Fitting a nanobody to a bacterial BON domain

The surface covered by this nanobody runs across one face of a bacterial BON domain-containing protein, from a helix rich in polar side chains, over an acidic loop, to a strand and a nearby exposed phenylalanine. All structures and binding outcomes described here are computed, and none has been measured.

Target sequence: MKSDSEIKFHVEQALQSDRRFDAADISVAVQRGVVTLSGFARSQLERYQAEGAARRIWGVIGLVNEIKMGPASDGERAAPEPIRAAAPGLHRR

Starting nanobody: DVQLVESGGGVVQPGGSLRLSCVASGYTSGLNNMGWYRQAPGKEREKVAHINSDGNPFYADSAKGRFTISRDESKNTVYLQMNSLRPEDTAAYYCRAIDFEEPRRYWGQGTLVTVSS

In silico complex, binder last:
Amino acid sequence: MKSDSEIKFHVEQALQSDRRFDAADISVAVQRGVVTLSGFARSQLERYQAEGAARRIWGVIGLVNEIKMGPASDGERAAPEPIRAAAPGLHRR
Amino acid sequence: DVQLVESGGGVVQPGGSLRLSCVASGYTSGLNNMGWYRQAPGKEREKVAHINSDGNPFYADSAKGRFTISRDESKNTVYLQMNSLRPEDTAAYYCRAIDFEEPRRYWGQGTLVTVSS
Repeated sequence: MKSDSEIKFHVEQALQSDRRFDAADISVAVQRGVVTLSGFARSQLERYQAEGAARRIWGVIGLVNEIKMGPASDGERAAPEPIRAAAPGLHRR
Repeated sequence: DVQLVESGGGVVQPGGSLRLSCVASGYTSGLNNMGWYRQAPGKEREKVAHINSDGNPFYADSAKGRFTISRDESKNTVYLQMNSLRPEDTAAYYCRAIDFEEPRRYWGQGTLVTVSS
């Protein structure tokens, strides 16, 4: 029987192997075999693809998908710091 | 608010090694999935590696076997040990961390790695 930590690792590995999205944008939590996904997806398709990848892992008995859609706030420094650098592409993904 | 500062970049010959460091400061307890991305001139930024909250590393295919990501005991510093460097590893290297509660991505300013004869 896989522990919650083993399930988490295998879910993270499955997400990492999928080149359609960046697995680092997704947080995986597992409690009593129920996987909760959170973080970011660029599209509804990516959100569902991440869900599908996680659902296929042995030991997963339930799934909660809390991944948010769209490009989240990205690259901004904390206010009231110095004016941001003028190269927007450098501060965006 | 969080700041990430990279260091350790430089010029190295093919086959050489460098260790990059990323120090996080500010409110760092919520940071997760810290990692390294790189962007070569004329190319899209790509993931190199990340390390999750449990300390498990994940690597892009280009980094496997040559690069090692690690995190110190305080968890506010992440390292990228780069061995067997090749000219195609030449890029600006960026540290990234995520606060999943906001949610928000945080980026460092980057450190330049040049691998050339």

Residues are numbered sequentially along each chain, without an antibody numbering scheme. At the start, the binder's CDR2 lies along the target helix from Lys8 to Gln16. CDR1 hydrogen-bonds to the backbone of target Ala24 and Ile26, while CDR3 reaches Asp25 and Phe40. Each candidate is made from, and compared with, the best design so far, called the parent.

The first candidate combines H50L and N52H in CDR2 with R105V in CDR3. In the parent, His50 rests on target Ala24, Asn52 hydrogen-bonds to Glu12, and Arg105 lies against Phe40 while forming salt bridges with Asp25 and Asp74. Computed binding goes up sharply, and this candidate becomes the parent. In a shifted pose, Leu50 touches target Gln16 as well as Ala24, His52 lies against Glu12 and hydrogen-bonds to Gln16, and Val105 meets Ser73. Binder Asn56 and the backbone of Pro57 gain hydrogen bonds to the helix. A closer fit there may outweigh the lost salt bridges, although no single change can be credited.

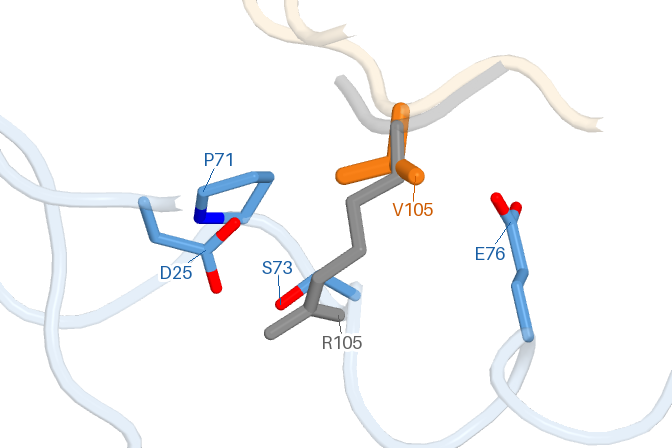
R105V near target Asp25, Pro71 and Ser73, with the old binder laid onto the new pose, the old side chain gray, the new one orange and target residues blue. The close-ups each come from a single predicted structure, whose polar contacts are dashed; a bond that most other predictions lack is treated as absent in the text.

Next come L50G, N56I and V105I. Leu50 contacts target Gln16 and Ala24, Asn56 lies on Phe9 and hydrogen-bonds to Glu12, and Val105 touches Ser73. Predicted affinity is much lower, and the binder has no reliable placement. Glycine removes a packing side chain and isoleucine cannot supply the bond to Glu12, so either could contribute.

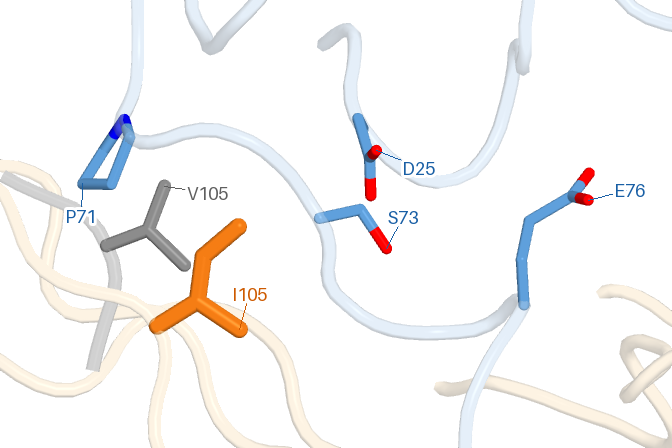
V105I with target Asp25, Pro71, Ser73 and Glu76.

D54E, N56R and F58Q all alter CDR2, where Asp54 pairs with target Lys8, Asn56 meets Phe9 and Glu12, and Phe58 covers Gln13, Gln16 and Ser17. Computed binding drops steeply, leaving the pose uncertain. Losing an aromatic ring while lengthening two neighboring side chains plausibly spoils the fit along the helix.

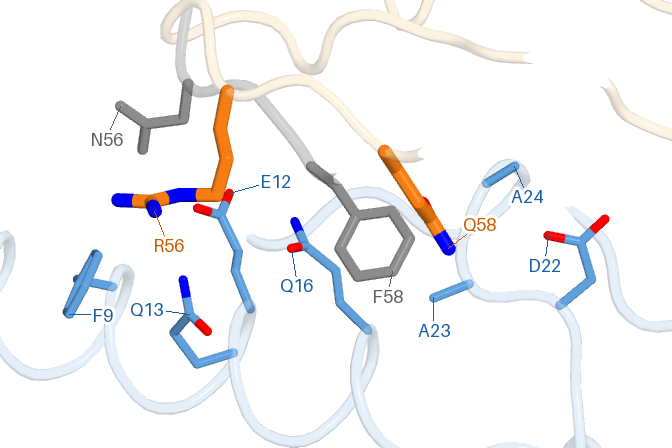
F58Q and N56R with target residues including Phe9, Glu12, Gln13 and Gln16.

N56L alone replaces the amide that sits against target Phe9 and bonds to Glu12. The result is a far lower predicted affinity, with no dependable pose. Leucine is similar in size and could suit a phenyl ring, but it offers nothing to a carboxylate, which suggests that the hydrogen bond matters.

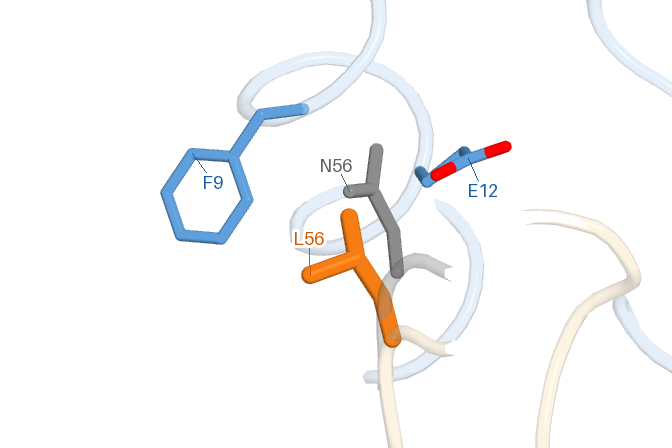
N56L beside target Phe9 and Glu12.

In CDR3, F100T replaces a ring that spreads over target Asp25, Ser27, Gly39 and Phe40. Computed binding goes down a long way. Thr100 packs only against Ser38, the pose moves, and binder Phe58 loses touch with Gln13 and Ser17. Threonine is probably too small to cover this patch.

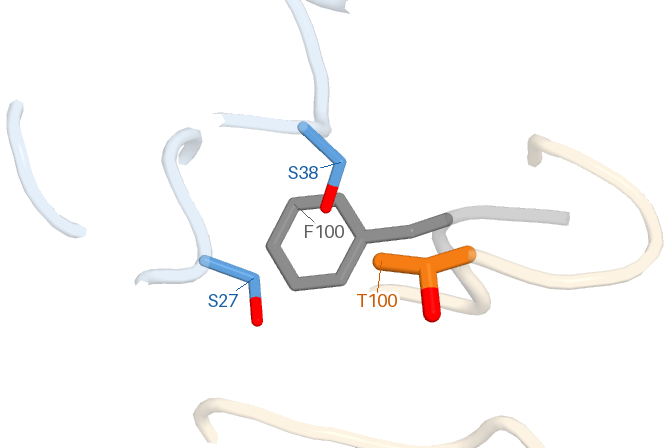
F100T near target Ser27 and Ser38, with the old binder laid onto the new pose.

R96W changes the CDR3 arginine that forms a salt bridge with target Asp25. Predicted affinity is far lower, and no convincing complex emerges. A bulky, neutral indole is likely a poor substitute for a positive charge beside this acidic loop.

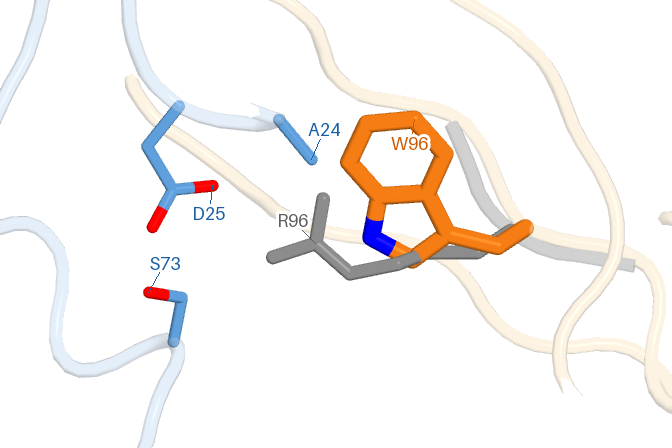
R96W near target Ala24, Asp25 and Ser73, with the variant laid onto the parent's pose.

With H52S, the binder exchanges the imidazole that leans on target Glu12 and hydrogen-bonds to Gln16. Computed binding falls heavily. Ser52 only grazes Glu12, and appears too short to bridge these successive turns of the helix.

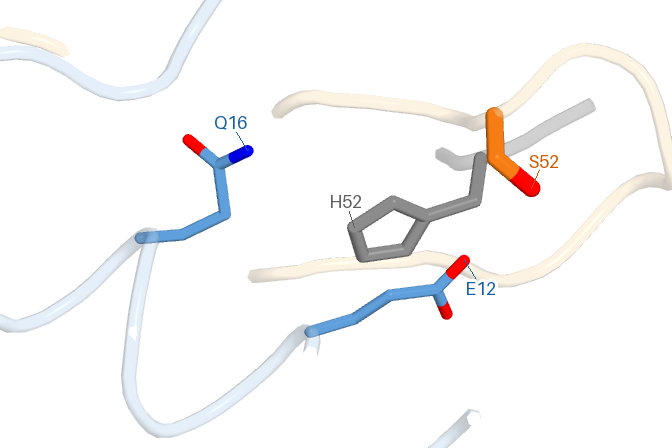
H52S with target Glu12 and Gln16.

F58W changes the ring lying over target Gln13, Gln16 and Ser17. Predicted affinity is higher, and this candidate becomes the parent. Trp58 keeps that packing and adds a hydrogen bond to Ser17, while binder Asp54 now also packs against Lys8. The indole probably suits this polar surface because it provides both a broad face and a hydrogen-bond donor.

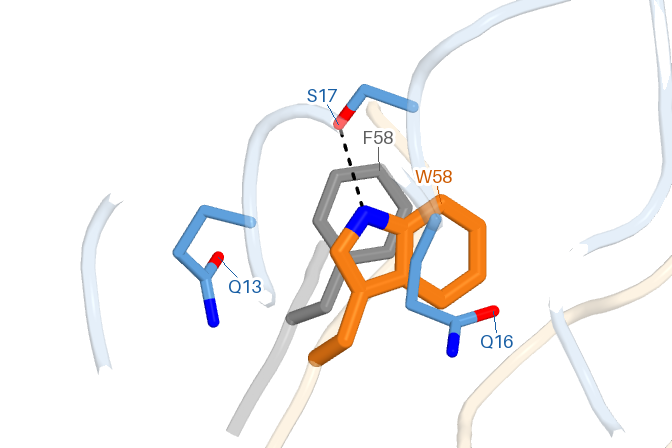
F58W against target Gln13, Gln16 and Ser17.

The following candidate carries L50H, H52T and W58F. All three parent residues touch target Gln16, with Leu50 also reaching Ala24, His52 reaching Glu12, and Trp58 reaching Gln13 and Ser17. Computed binding goes down substantially. As the pose shifts, His50 sits on Ala23 and Ala24, Thr52 scarcely meets Glu12, and Phe58 lies toward Phe9, away from Ser17. The weakened hold around Gln16 and Ser17 is a likely cause.

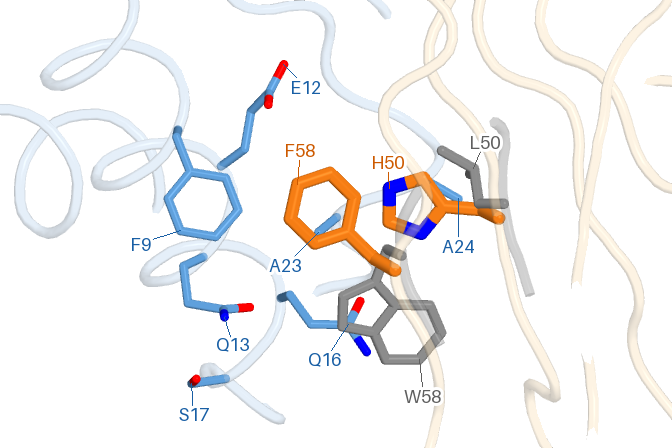
W58F and L50H with target residues including Phe9, Gln16, Ser17, Ala23 and Ala24.

L50F, D54G and R104F are made together. Leu50 lies between target Gln16 and Ala24, Asp54 pairs with Lys8, and Arg104 brushes Pro71. Predicted affinity ends up much lower. In the altered pose, Phe50 contacts Ala23 and Ala24, Gly54 has no stable partner, and Phe104 only skims Phe40. Binder Lys47 also loses its hydrogen bonds to Gln16. These losses along the helix may explain the result.

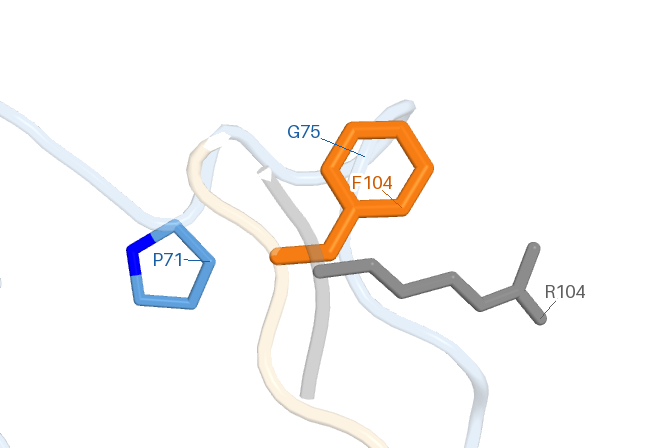
R104F with target Pro71 and Gly75.

Another candidate joins N33F, W58T and I98R, one in each CDR. Asn33 bonds to the backbone of target Ala24 and Ile26, Trp58 covers Gln13, Gln16 and Ser17, and Ile98 rests on Asp25. Computed binding plunges, and the pose is unresolved. Phenylalanine's side chain cannot make those backbone bonds and threonine covers little of the helix, but the effects cannot be separated.

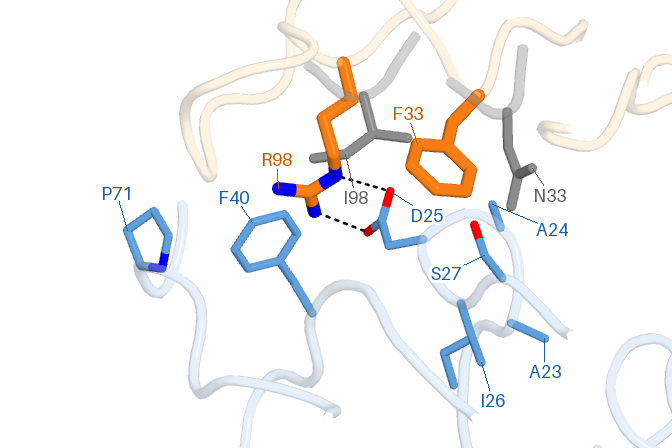
N33F and I98R with target residues including Ala24, Asp25, Ile26 and Phe40.

D54N neutralizes an aspartate that forms a salt bridge with target Lys8 but also sits near the like charge of Glu12. Predicted affinity is much lower, with no trustworthy pose. Because the shape hardly changes, attraction to Lys8 seems to be worth more than relief from Glu12.

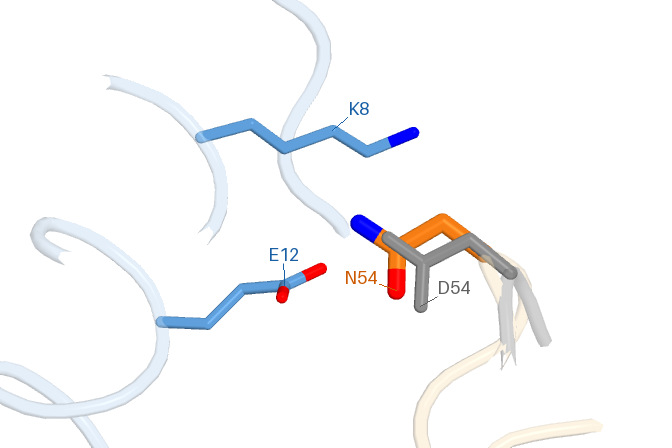
D54N near target Lys8 and Glu12, with the variant laid onto the parent's pose.

H52N restores the starting residue in place of the histidine spanning target Glu12 and Gln16. Computed binding goes down markedly. Asn52 hydrogen-bonds to Glu12 but not to Gln16, and binder Asp54 no longer packs against Lys8. As with serine and threonine, the smaller side chain seems unable to serve both helix residues.

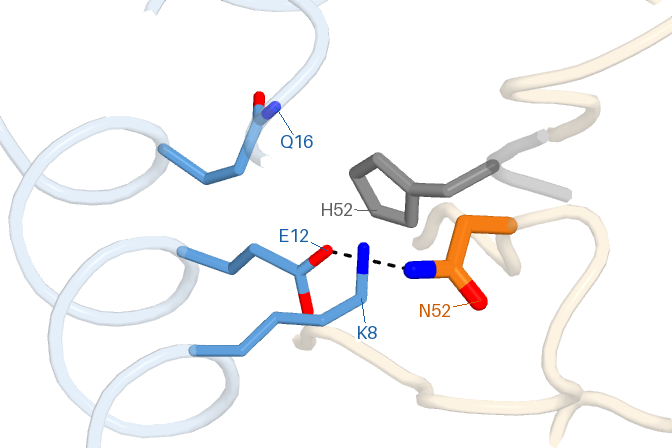
H52N with target Lys8, Glu12 and Gln16.

L50Y, N56Y and F100L act on both sides of the site. Leu50 touches target Gln16 and Ala24, Asn56 touches Phe9 and Glu12, and Phe100 covers the patch from Asp25 to Phe40. Predicted affinity is far lower. Tyr50 keeps only Ala24, Tyr56 only Phe9, and Leu100 only Ser27, while binder Tyr37 loses its bond to Asp22. The cost is probably shared among these thinner contacts.

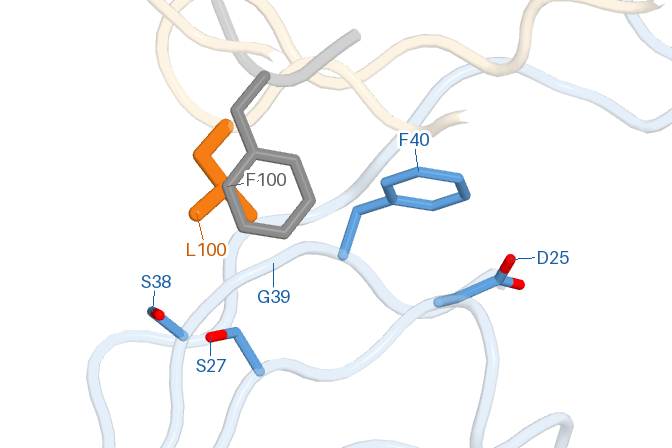
F100L with target Asp25, Ser27, Ser38, Gly39 and Phe40.

D54E, F100Y and V105Q change the partner of target Lys8, the ring beside Gly39 and Phe40, and a valine that touches Pro71 in this parent. Computed binding falls greatly, and the binder cannot be placed with confidence. The charge at 54 and the ring at 100 both survive, so their exact dimensions may matter, but the contacts do not identify a cause.

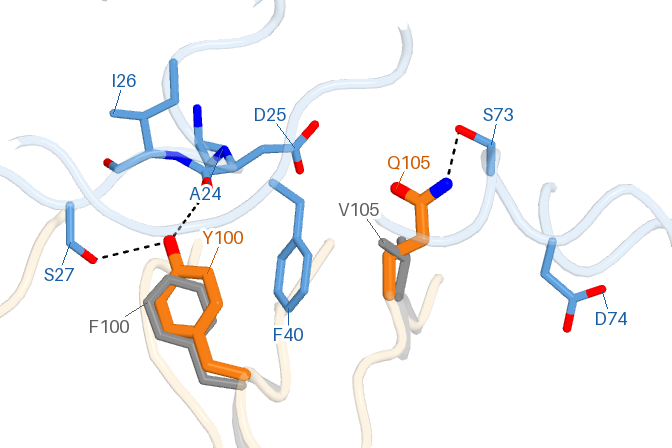
F100Y and V105Q with target residues including Asp25, Ser27, Phe40 and Ser73.

P103N replaces a CDR3 proline resting on target Phe40. Predicted affinity is lower, though the drop is not a steep one. Asn103 still touches Phe40, so the contacts leave the result unexplained; proline may help by stiffening the loop.

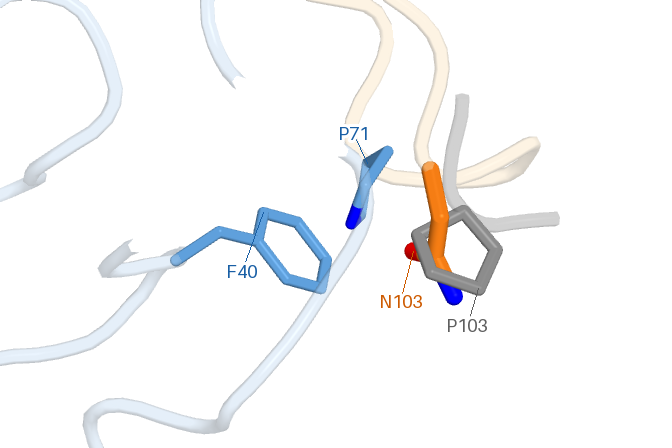
P103N beside target Phe40 and Pro71.

The best design overall is the parent carrying H50L, N52H, F58W and R105V. Its predicted affinity is far higher than that of the starting nanobody, and its modelled interface is a confident one.

Final nanobody: DVQLVESGGGVVQPGGSLRLSCVASGYTSGLNNMGWYRQAPGKEREKVALIHSDGNPWYADSAKGRFTISRDESKNTVYLQMNSLRPEDTAAYYCRAIDFEEPRVYWGQGTLVTVSS

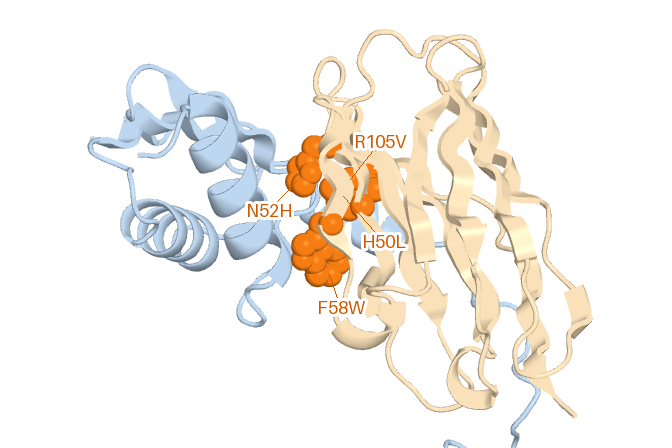
The whole final complex, with the target pale blue, the binder pale orange and the side chains that differ from the start shown as orange spheres.

Along the target helix, the predictions favor binder side chains that combine packing with a specific polar contact: Asp54 for Lys8, Asn56 for Phe9 and Glu12, His52 for Glu12 and Gln16, and Trp58 for Gln13, Gln16 and Ser17. Beyond the helix, they favor a positive Arg96 opposite target Asp25, the broad ring of Phe100 over Ser27, Gly39 and Phe40, and Pro103 against Phe40.

The favored design also has Leu50 between target Gln16 and Ala24, Asn33 on the loop backbone, and Val105 on Pro71, though none of these is changed in isolation. Its framework holds target Asp22 through Tyr37 and Lys47, and contacts the stretch from Ala79 to Ile83. The predictions argue against removing the charges at binder positions 54 and 96, shrinking the rings at 52 and 100, or trading the amide at 56 for a purely hydrophobic side chain.